The binder covered a largely helical face of a DUF3231 family protein from Bacillaceae, where a stretch of nonpolar side chains lay among charged residues and ended at a loop. Two helices of the 81-residue minibinder met this surface, the first mainly through nonpolar contacts and the second through more polar ones. All structures and binding outcomes described here were computed by a predictive model, not measured.

Target sequence: MGDVRPLHALEIAHLYDNLETNVTSKALVMAFSQVTKTKKIRELFIKGEELTYKAIEGYIKKLHNDNLPSPELIDHLVTTSTSSPFSDKLMVFHKMDMFSMRVRNFGNSVAVNGRRDLALMYADFLKDISGFVHYAADIMIENGWMETPPEAADREDLSSK

Starting binder sequence: HSLSPDQQVVGGLLQDLLLLIEVAIKAVFEMTDPKEKKEAFDKIAEGLKLVIKNYKKGKIKPDEEQLERIRKNLKELEKQV

Structure prediction before any mutation:
Amino acid sequence: MGDVRPLHALEIAHLYDNLETNVTSKALVMAFSQVTKTKKIRELFIKGEELTYKAIEGYIKKLHNDNLPSPELIDHLVTTSTSSPFSDKLMVFHKMDMFSMRVRNFGNSVAVNGRRDLALMYADFLKDISGFVHYAADIMIENGWMETPPEAADREDLSSK
Amino acid sequence: HSLSPDQQVVGGLLQDLLLLIEVAIKAVFEMTDPKEKKEAFDKIAEGLKLVIKNYKKGKIKPDEEQLERIRKNLKELEKQV
Repeated sequence: MGDVRPLHALEIAHLYDNLETNVTSKALVMAFSQVTKTKKIRELFIKGEELTYKAIEGYIKKLHNDNLPSPELIDHLVTTSTSSPFSDKLMVFHKMDMFSMRVRNFGNSVAVNGRRDLALMYADFLKDISGFVHYAADIMIENGWMETPPEAADREDLSSK
Repeated sequence: HSLSPDQQVVGGLLQDLLLLIEVAIKAVFEMTDPKEKKEAFDKIAEGLKLVIKNYKKGKIKPDEEQLERIRKNLKELEKQV
């Protein structure tokens, strides 16, 4: 039988930091999904939004279970436009860059976290993010956005005999 | 030979995911409930599989010393679950 102690101040700070980053990311990806003209890219952004929402719900639940308030989503501040200032490629790379920042914040949270339910939540998010990156990489390769793979001259392949 | 800017973005994200996996393994070692520990182990192991697949798909070379540390630590963690 395990018990869960109250969150300490550093754990709380990381939950709020992660939550704020994800709330901003969700709104931006929602805006990207509204303006992209490519179905497959829109589906990628929708999947990213869904993952981001799941993470937001997880952070909010941990805060609420410890009787702490949470910020609200900012989706209602997203305006609708039929024209995009960004290409699909630029939007996809911006989303991947946002994931990098979230992963770094997430890693800092895991490093200081002593509460086991947070560790399990973060492990679940790690799996989700890894799956999303796999899906995004497929799309980037299909569109040729991973422009030049390393040449065969990189024979430092560790699987060689 | 250097990676294209597009490959550098993906490579950077994959490197960040490996760092996260490494830190997550340390956190899971501290868990006391065997059922929760096993669940967290399974999720981390699945994440690592996906990250390795992404390195291969993008033909991006990972930090092999880091990968070896991660594999060793996962093997050690597996003994506890």

Each variant was made from the working design, the best up to that point, and compared with it. All substitutions were in the binder.

## Variant 1

Lysine 53 to arginine changed a second-helix residue that rested against target His134. Predicted binding held steady, and the working design was retained. Arginine met the same histidine, probably because it offered a similarly long, positive side chain.

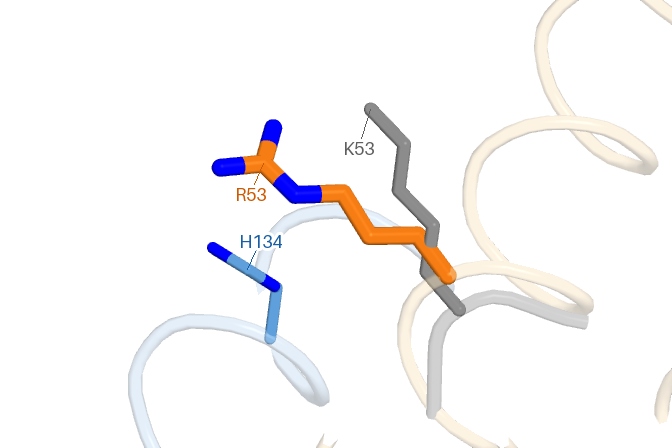
Lysine 53 to arginine beside target His134, with the old side chain in gray, the new one in orange and the target in blue. Dashes in these pictures mark polar contacts in a single prediction; the text follows the consensus of the predictions, so the two can differ.

## Variant 2

Leucine 50 to histidine was paired with lysine 61 to arginine. The second-helix leucine touched target Ser130 and His134, while the lysine, in a loop, had no consistent partner. The modeled complex suggested unchanged binding, and neither substitution was kept. His50 retained Ser130 and exchanged His134 for target Gly131, possibly an even trade, while Arg61 remained unengaged.

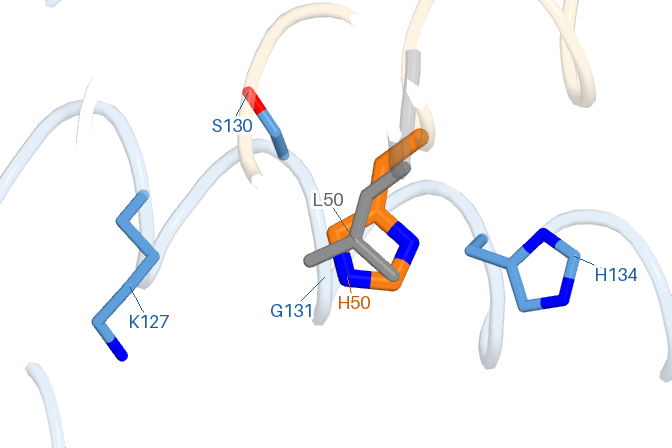
Leucine 50 to histidine, with target Lys127, Ser130, Gly131 and His134.

## Variant 3

Leucine 13 to tyrosine came with glutamate 39 to tryptophan. The first-helix leucine lay against target Phe99, Ser100 and Val133, and the second-helix glutamate against target Leu120. The variant was predicted to bind far less tightly than the working design and was dropped. The binder could not be placed reliably, leaving its contacts unknown. Crowding by either large ring was a plausible cause.

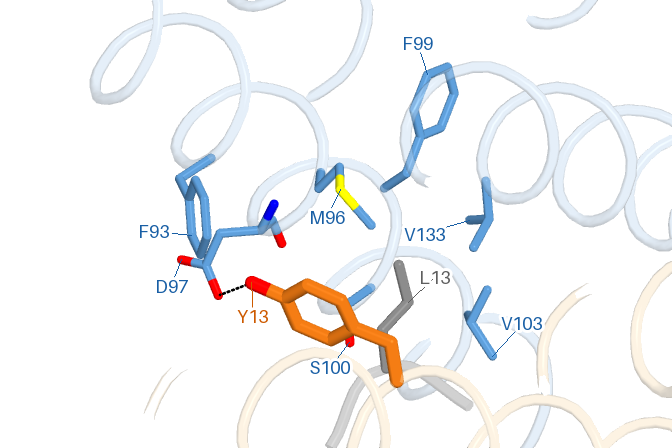
Leucine 13 to tyrosine, with target residues including Phe99, Ser100 and Val133.

## Variant 4

Lysine 53 to glutamate and glycine 58 to alanine altered the second helix, where the lysine leaned on target His134 and the glycine grazed target Met146. Predicted binding improved, and this became the working design. Both new residues touched those partners only lightly, so contacts did not explain the gain. Alanine may have steadied the helix, or the charge reversal may have helped.

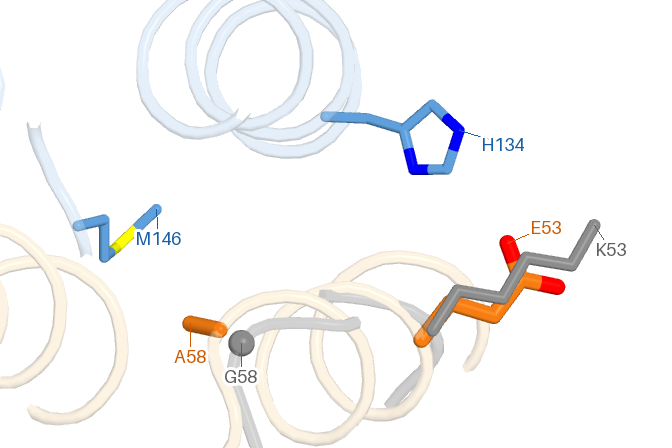
Glycine 58 to alanine and lysine 53 to glutamate, with target His134 and Met146.

## Variant 5

Glutamate 39 to proline accompanied lysine 57 to asparagine in the second helix. The glutamate touched target Leu120. The lysine hydrogen-bonded to target His134, lay along Ala137 and Ile141, and formed a salt bridge with Asp138. Modeling suggested looser binding, and the pair was discarded.

Both replacements made only glancing contacts, although binder Ser4 and Gln7 gained contacts with target Glu147 and Thr148, respectively. The lost salt bridge, proline's tendency to disrupt helices, or both could have been responsible.

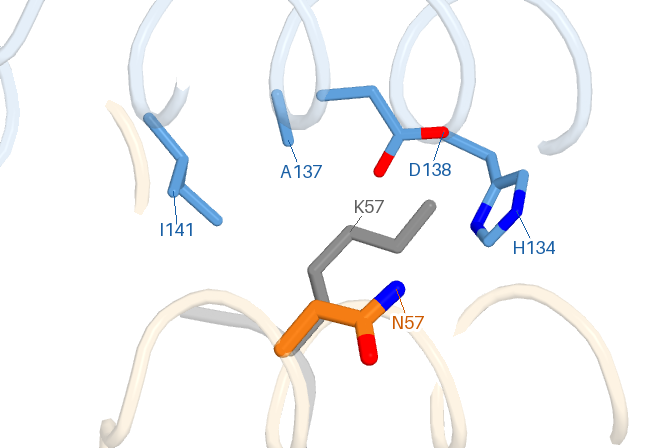
Lysine 57 to asparagine, with target His134, Ala137, Asp138 and Ile141.

## Variant 6

Serine 4 to aspartate was combined with valine 9 to glutamate. The loop serine brushed target Glu147, and the first-helix valine sat against target Phe93. The variant was expected to bind less tightly and was set aside. Asp4 had no steady contact, while Glu9 kept Phe93 but lay near target Asp97, whose like charge probably repelled it.

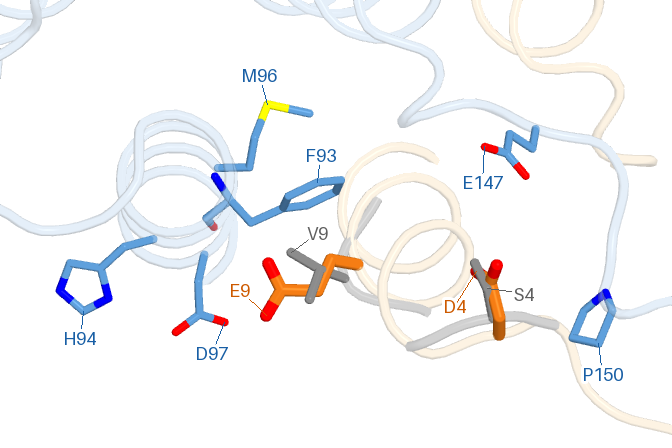
Valine 9 to glutamate and serine 4 to aspartate, with target residues including Phe93, Asp97 and Glu147.

## Variant 7

Lysine 43 to isoleucine replaced a second-helix residue that lay across target Ala123, Asp124 and Lys127, forming a salt bridge with the aspartate. Computed binding stayed level, so the working design stood. Isoleucine kept those neighbors without the bridge, suggesting that nonpolar contact could stand in for the charge pair.

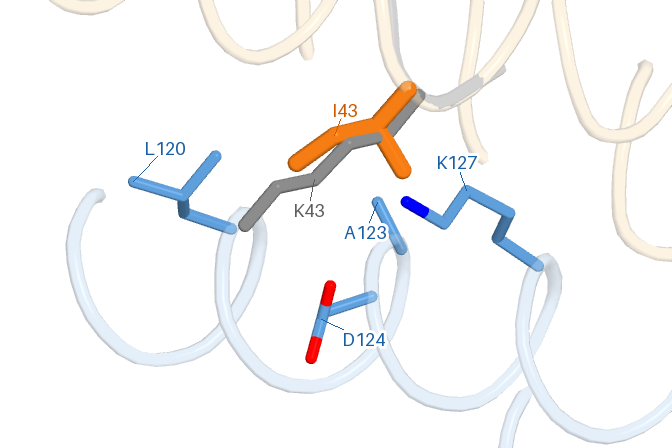
Lysine 43 to isoleucine, with target Leu120, Ala123, Asp124 and Lys127.

## Variant 8

Leucine 20 to isoleucine and valine 23 to leucine changed the first helix. The original leucine met target Val103, Phe106 and Leu126, and the valine met target Val110 and Ala111. The modeled complex pointed to looser binding, and neither was adopted. Ile20 traded Leu126 for target Gly107, while Leu23 only skimmed Gly107, Val110 and Ala111. Since both remained nonpolar, shape was the likely problem.

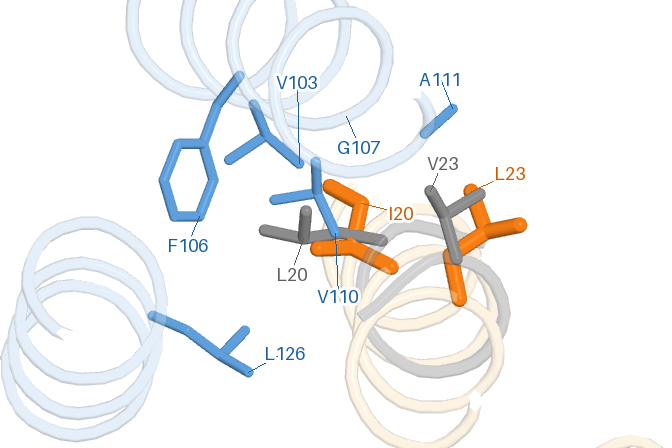
Leucine 20 to isoleucine and valine 23 to leucine, with target residues including Phe106, Val110 and Leu126.

## Variant 9

Alanine 27 to isoleucine enlarged a first-helix residue that just reached target Val110. Taken alone, it was predicted to weaken binding and was not kept. Isoleucine met Val110 more fully, so the contacts left the loss unexplained.

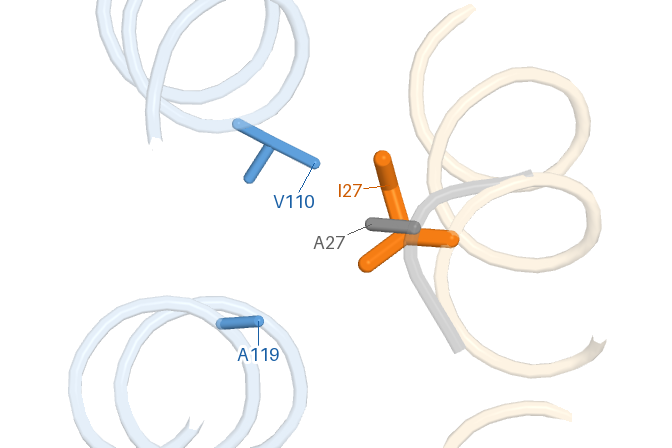
Alanine 27 to isoleucine, with target Val110 and Ala119.

## Variant 10

Aspartate 6 to alanine and aspartate 16 to tyrosine removed two first-helix charges. Asp6 formed a salt bridge with target Lys89 and touched Phe93 and Trp145. Asp16 bridged to target Arg104, hydrogen-bonded to Ser100 and touched Val103. Predicted binding was about the same, leaving the working design in place.

Ala6 lay against target Phe93, Trp145 and Met146, and Tyr16 against target Ser100, Val103 and Arg104. New packing may have offset the lost polar interactions.

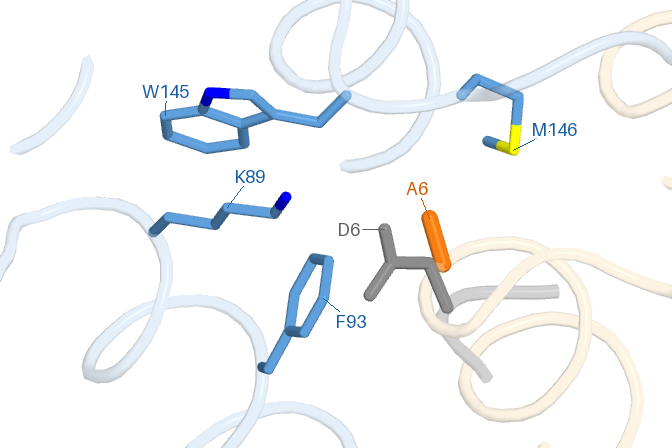
Aspartate 6 to alanine, with target Lys89, Phe93, Trp145 and Met146.

## Variant 11

Leucine 13 to asparagine was paired with lysine 59 to asparagine. The leucine nestled among target Met96, Phe99, Ser100, Val103 and Val133, whereas the loop lysine had no stable partner. Modeling indicated weaker binding, and the variant was dropped. Asn13 retained only Met96, and Asn59 brushed target Pro150. A shorter, polar residue at position 13 probably left this mostly nonpolar site poorly filled.

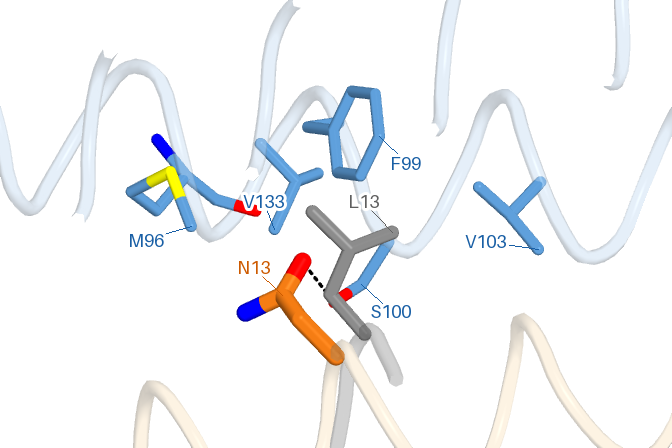
Leucine 13 to asparagine, with target Met96, Phe99, Ser100, Val103 and Val133.

## Variant 12

Aspartate 6 to alanine recurred, now with valine 51 to glutamine. The aspartate engaged target Lys89, Phe93 and Trp145, while the second-helix valine grazed target Ser130. The variant was predicted to bind more tightly and became the working design.

Ala6 again lost the salt bridge and added target Met146, and Gln51 hydrogen-bonded to Ser130. That bond may have helped, but neither substitution was tested alone.

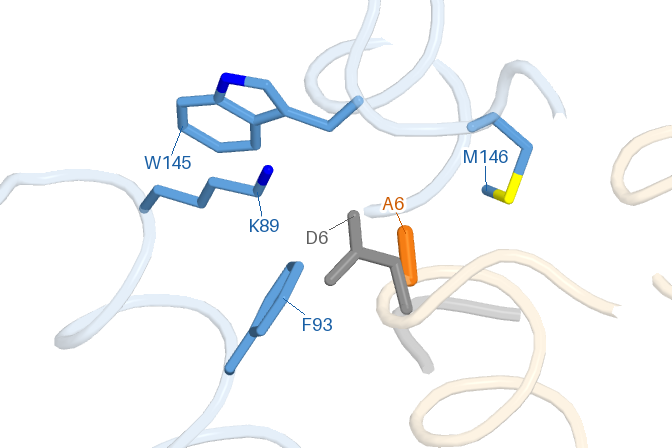
Aspartate 6 to alanine, with target Lys89, Phe93, Trp145 and Met146.

## Variant 13

Leucine 17 to phenylalanine altered a first-helix residue seated against target Val103 and Ile129. Predicted binding deteriorated sharply, and leucine stayed. The ring additionally reached target Leu126 and Ser130, but binder Val9 lost target Phe93. The extra bulk may have shifted the helix out of its close fit.

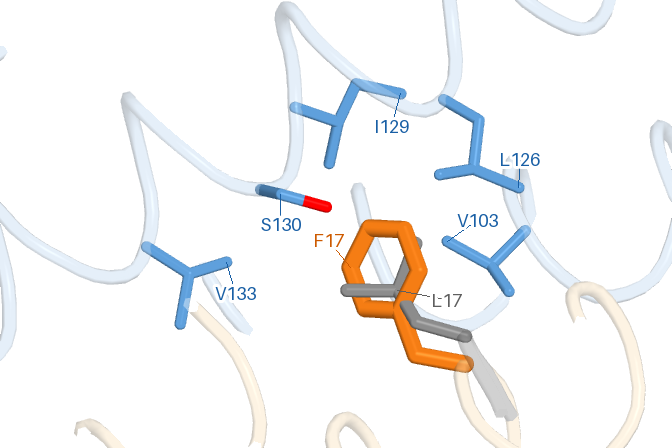
Leucine 17 to phenylalanine, with target Val103, Leu126, Ile129, Ser130 and Val133.

## Variant 14

Glutamate 39 to tyrosine came with asparagine 54 to tyrosine in the second helix. The glutamate touched target Leu120, while the asparagine hydrogen-bonded to the target's Ser130 backbone and met Val133 and His134. The modeled complex suggested much looser binding, and the pair was rejected.

Tyr39 hydrogen-bonded to target Asp124, and Tyr54 reached target Ala137 but lost the backbone bond. Binder Ala6 and Val9 also lost target Trp145 and Phe93, respectively, suggesting that one or both rings displaced the binder.

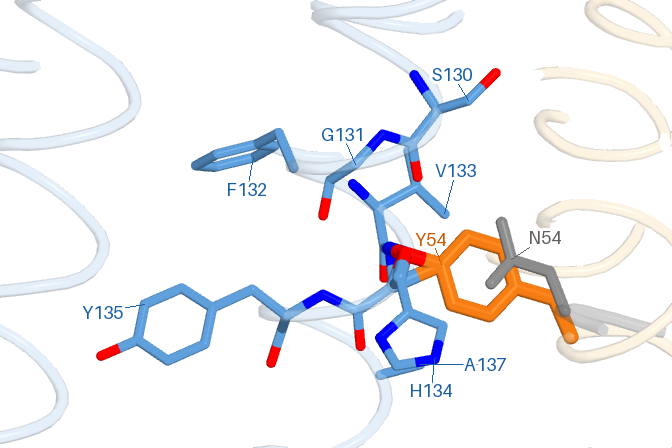
Asparagine 54 to tyrosine, with target residues including Ser130, Val133, His134 and Ala137.

## Variant 15

Alanine 24 to leucine lengthened a first-helix residue in faint contact with target Val110. Taken alone, it was predicted to tighten binding and was carried forward. Leucine settled against target Val110, Tyr122, Ala123 and Leu126, apparently filling space that alanine had left empty. Binder Leu17 also gained contact with Leu126, and binder Asn54 a hydrogen bond to target His134.

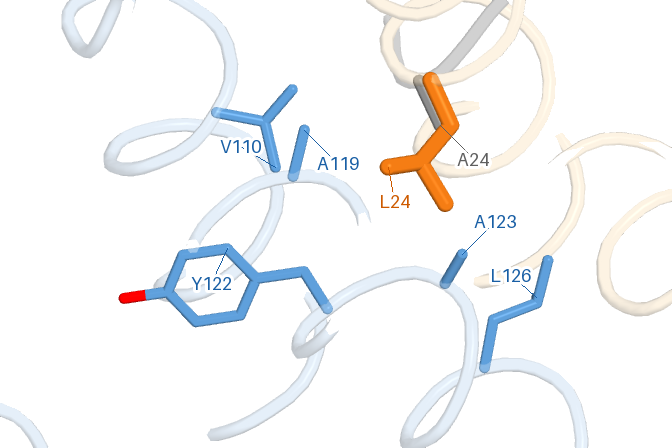
Alanine 24 to leucine, with target Val110, Ala119, Tyr122, Ala123 and Leu126.

## The final design and the target's preferences

Variant 15 was the best overall, with far better predicted binding than the start. It carried aspartate 6 to alanine, alanine 24 to leucine, valine 51 to glutamine, lysine 53 to glutamate and glycine 58 to alanine.

Final binder sequence: HSLSPAQQVVGGLLQDLLLLIEVLIKAVFEMTDPKEKKEAFDKIAEGLKLQIENYKKAKIKPDEEQLERIRKNLKELEKQV

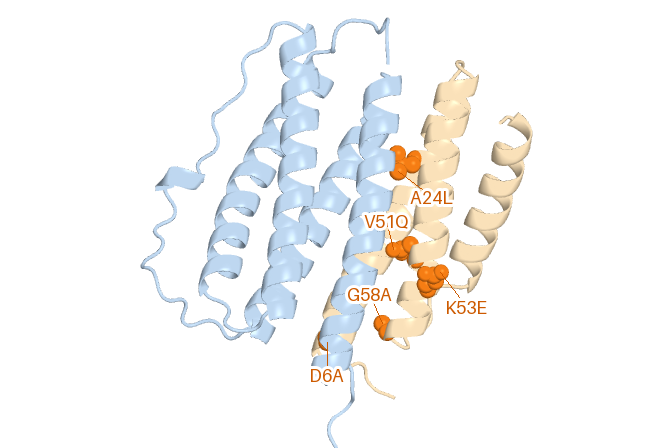
The final complex, with the target in pale blue, the binder in pale orange and side chains that differ from the start as orange spheres.

The predictions favored a first-helix ridge of leucines at binder positions 13, 17, 20 and 24, flanked by valines at 9 and 23, against the target's nonpolar stretch. On the second helix, they favored designs retaining Asn54 for hydrogen bonding and Lys57 opposite target Asp138. Binder Ala6 with Gln51, and Glu53 with Ala58, were supported only as pairs, while position 43 did not need its salt bridge.

Added bulk was favored where there seemed to be room, at binder position 24. The predictions argued against phenylalanine at 17 and isoleucine at 27. Less directly, paired substitutions cautioned against tyrosine or asparagine at 13, reshaping 20 and 23, large aromatic rings at 39 or 54, proline within the second helix, and negative charge near target Asp97.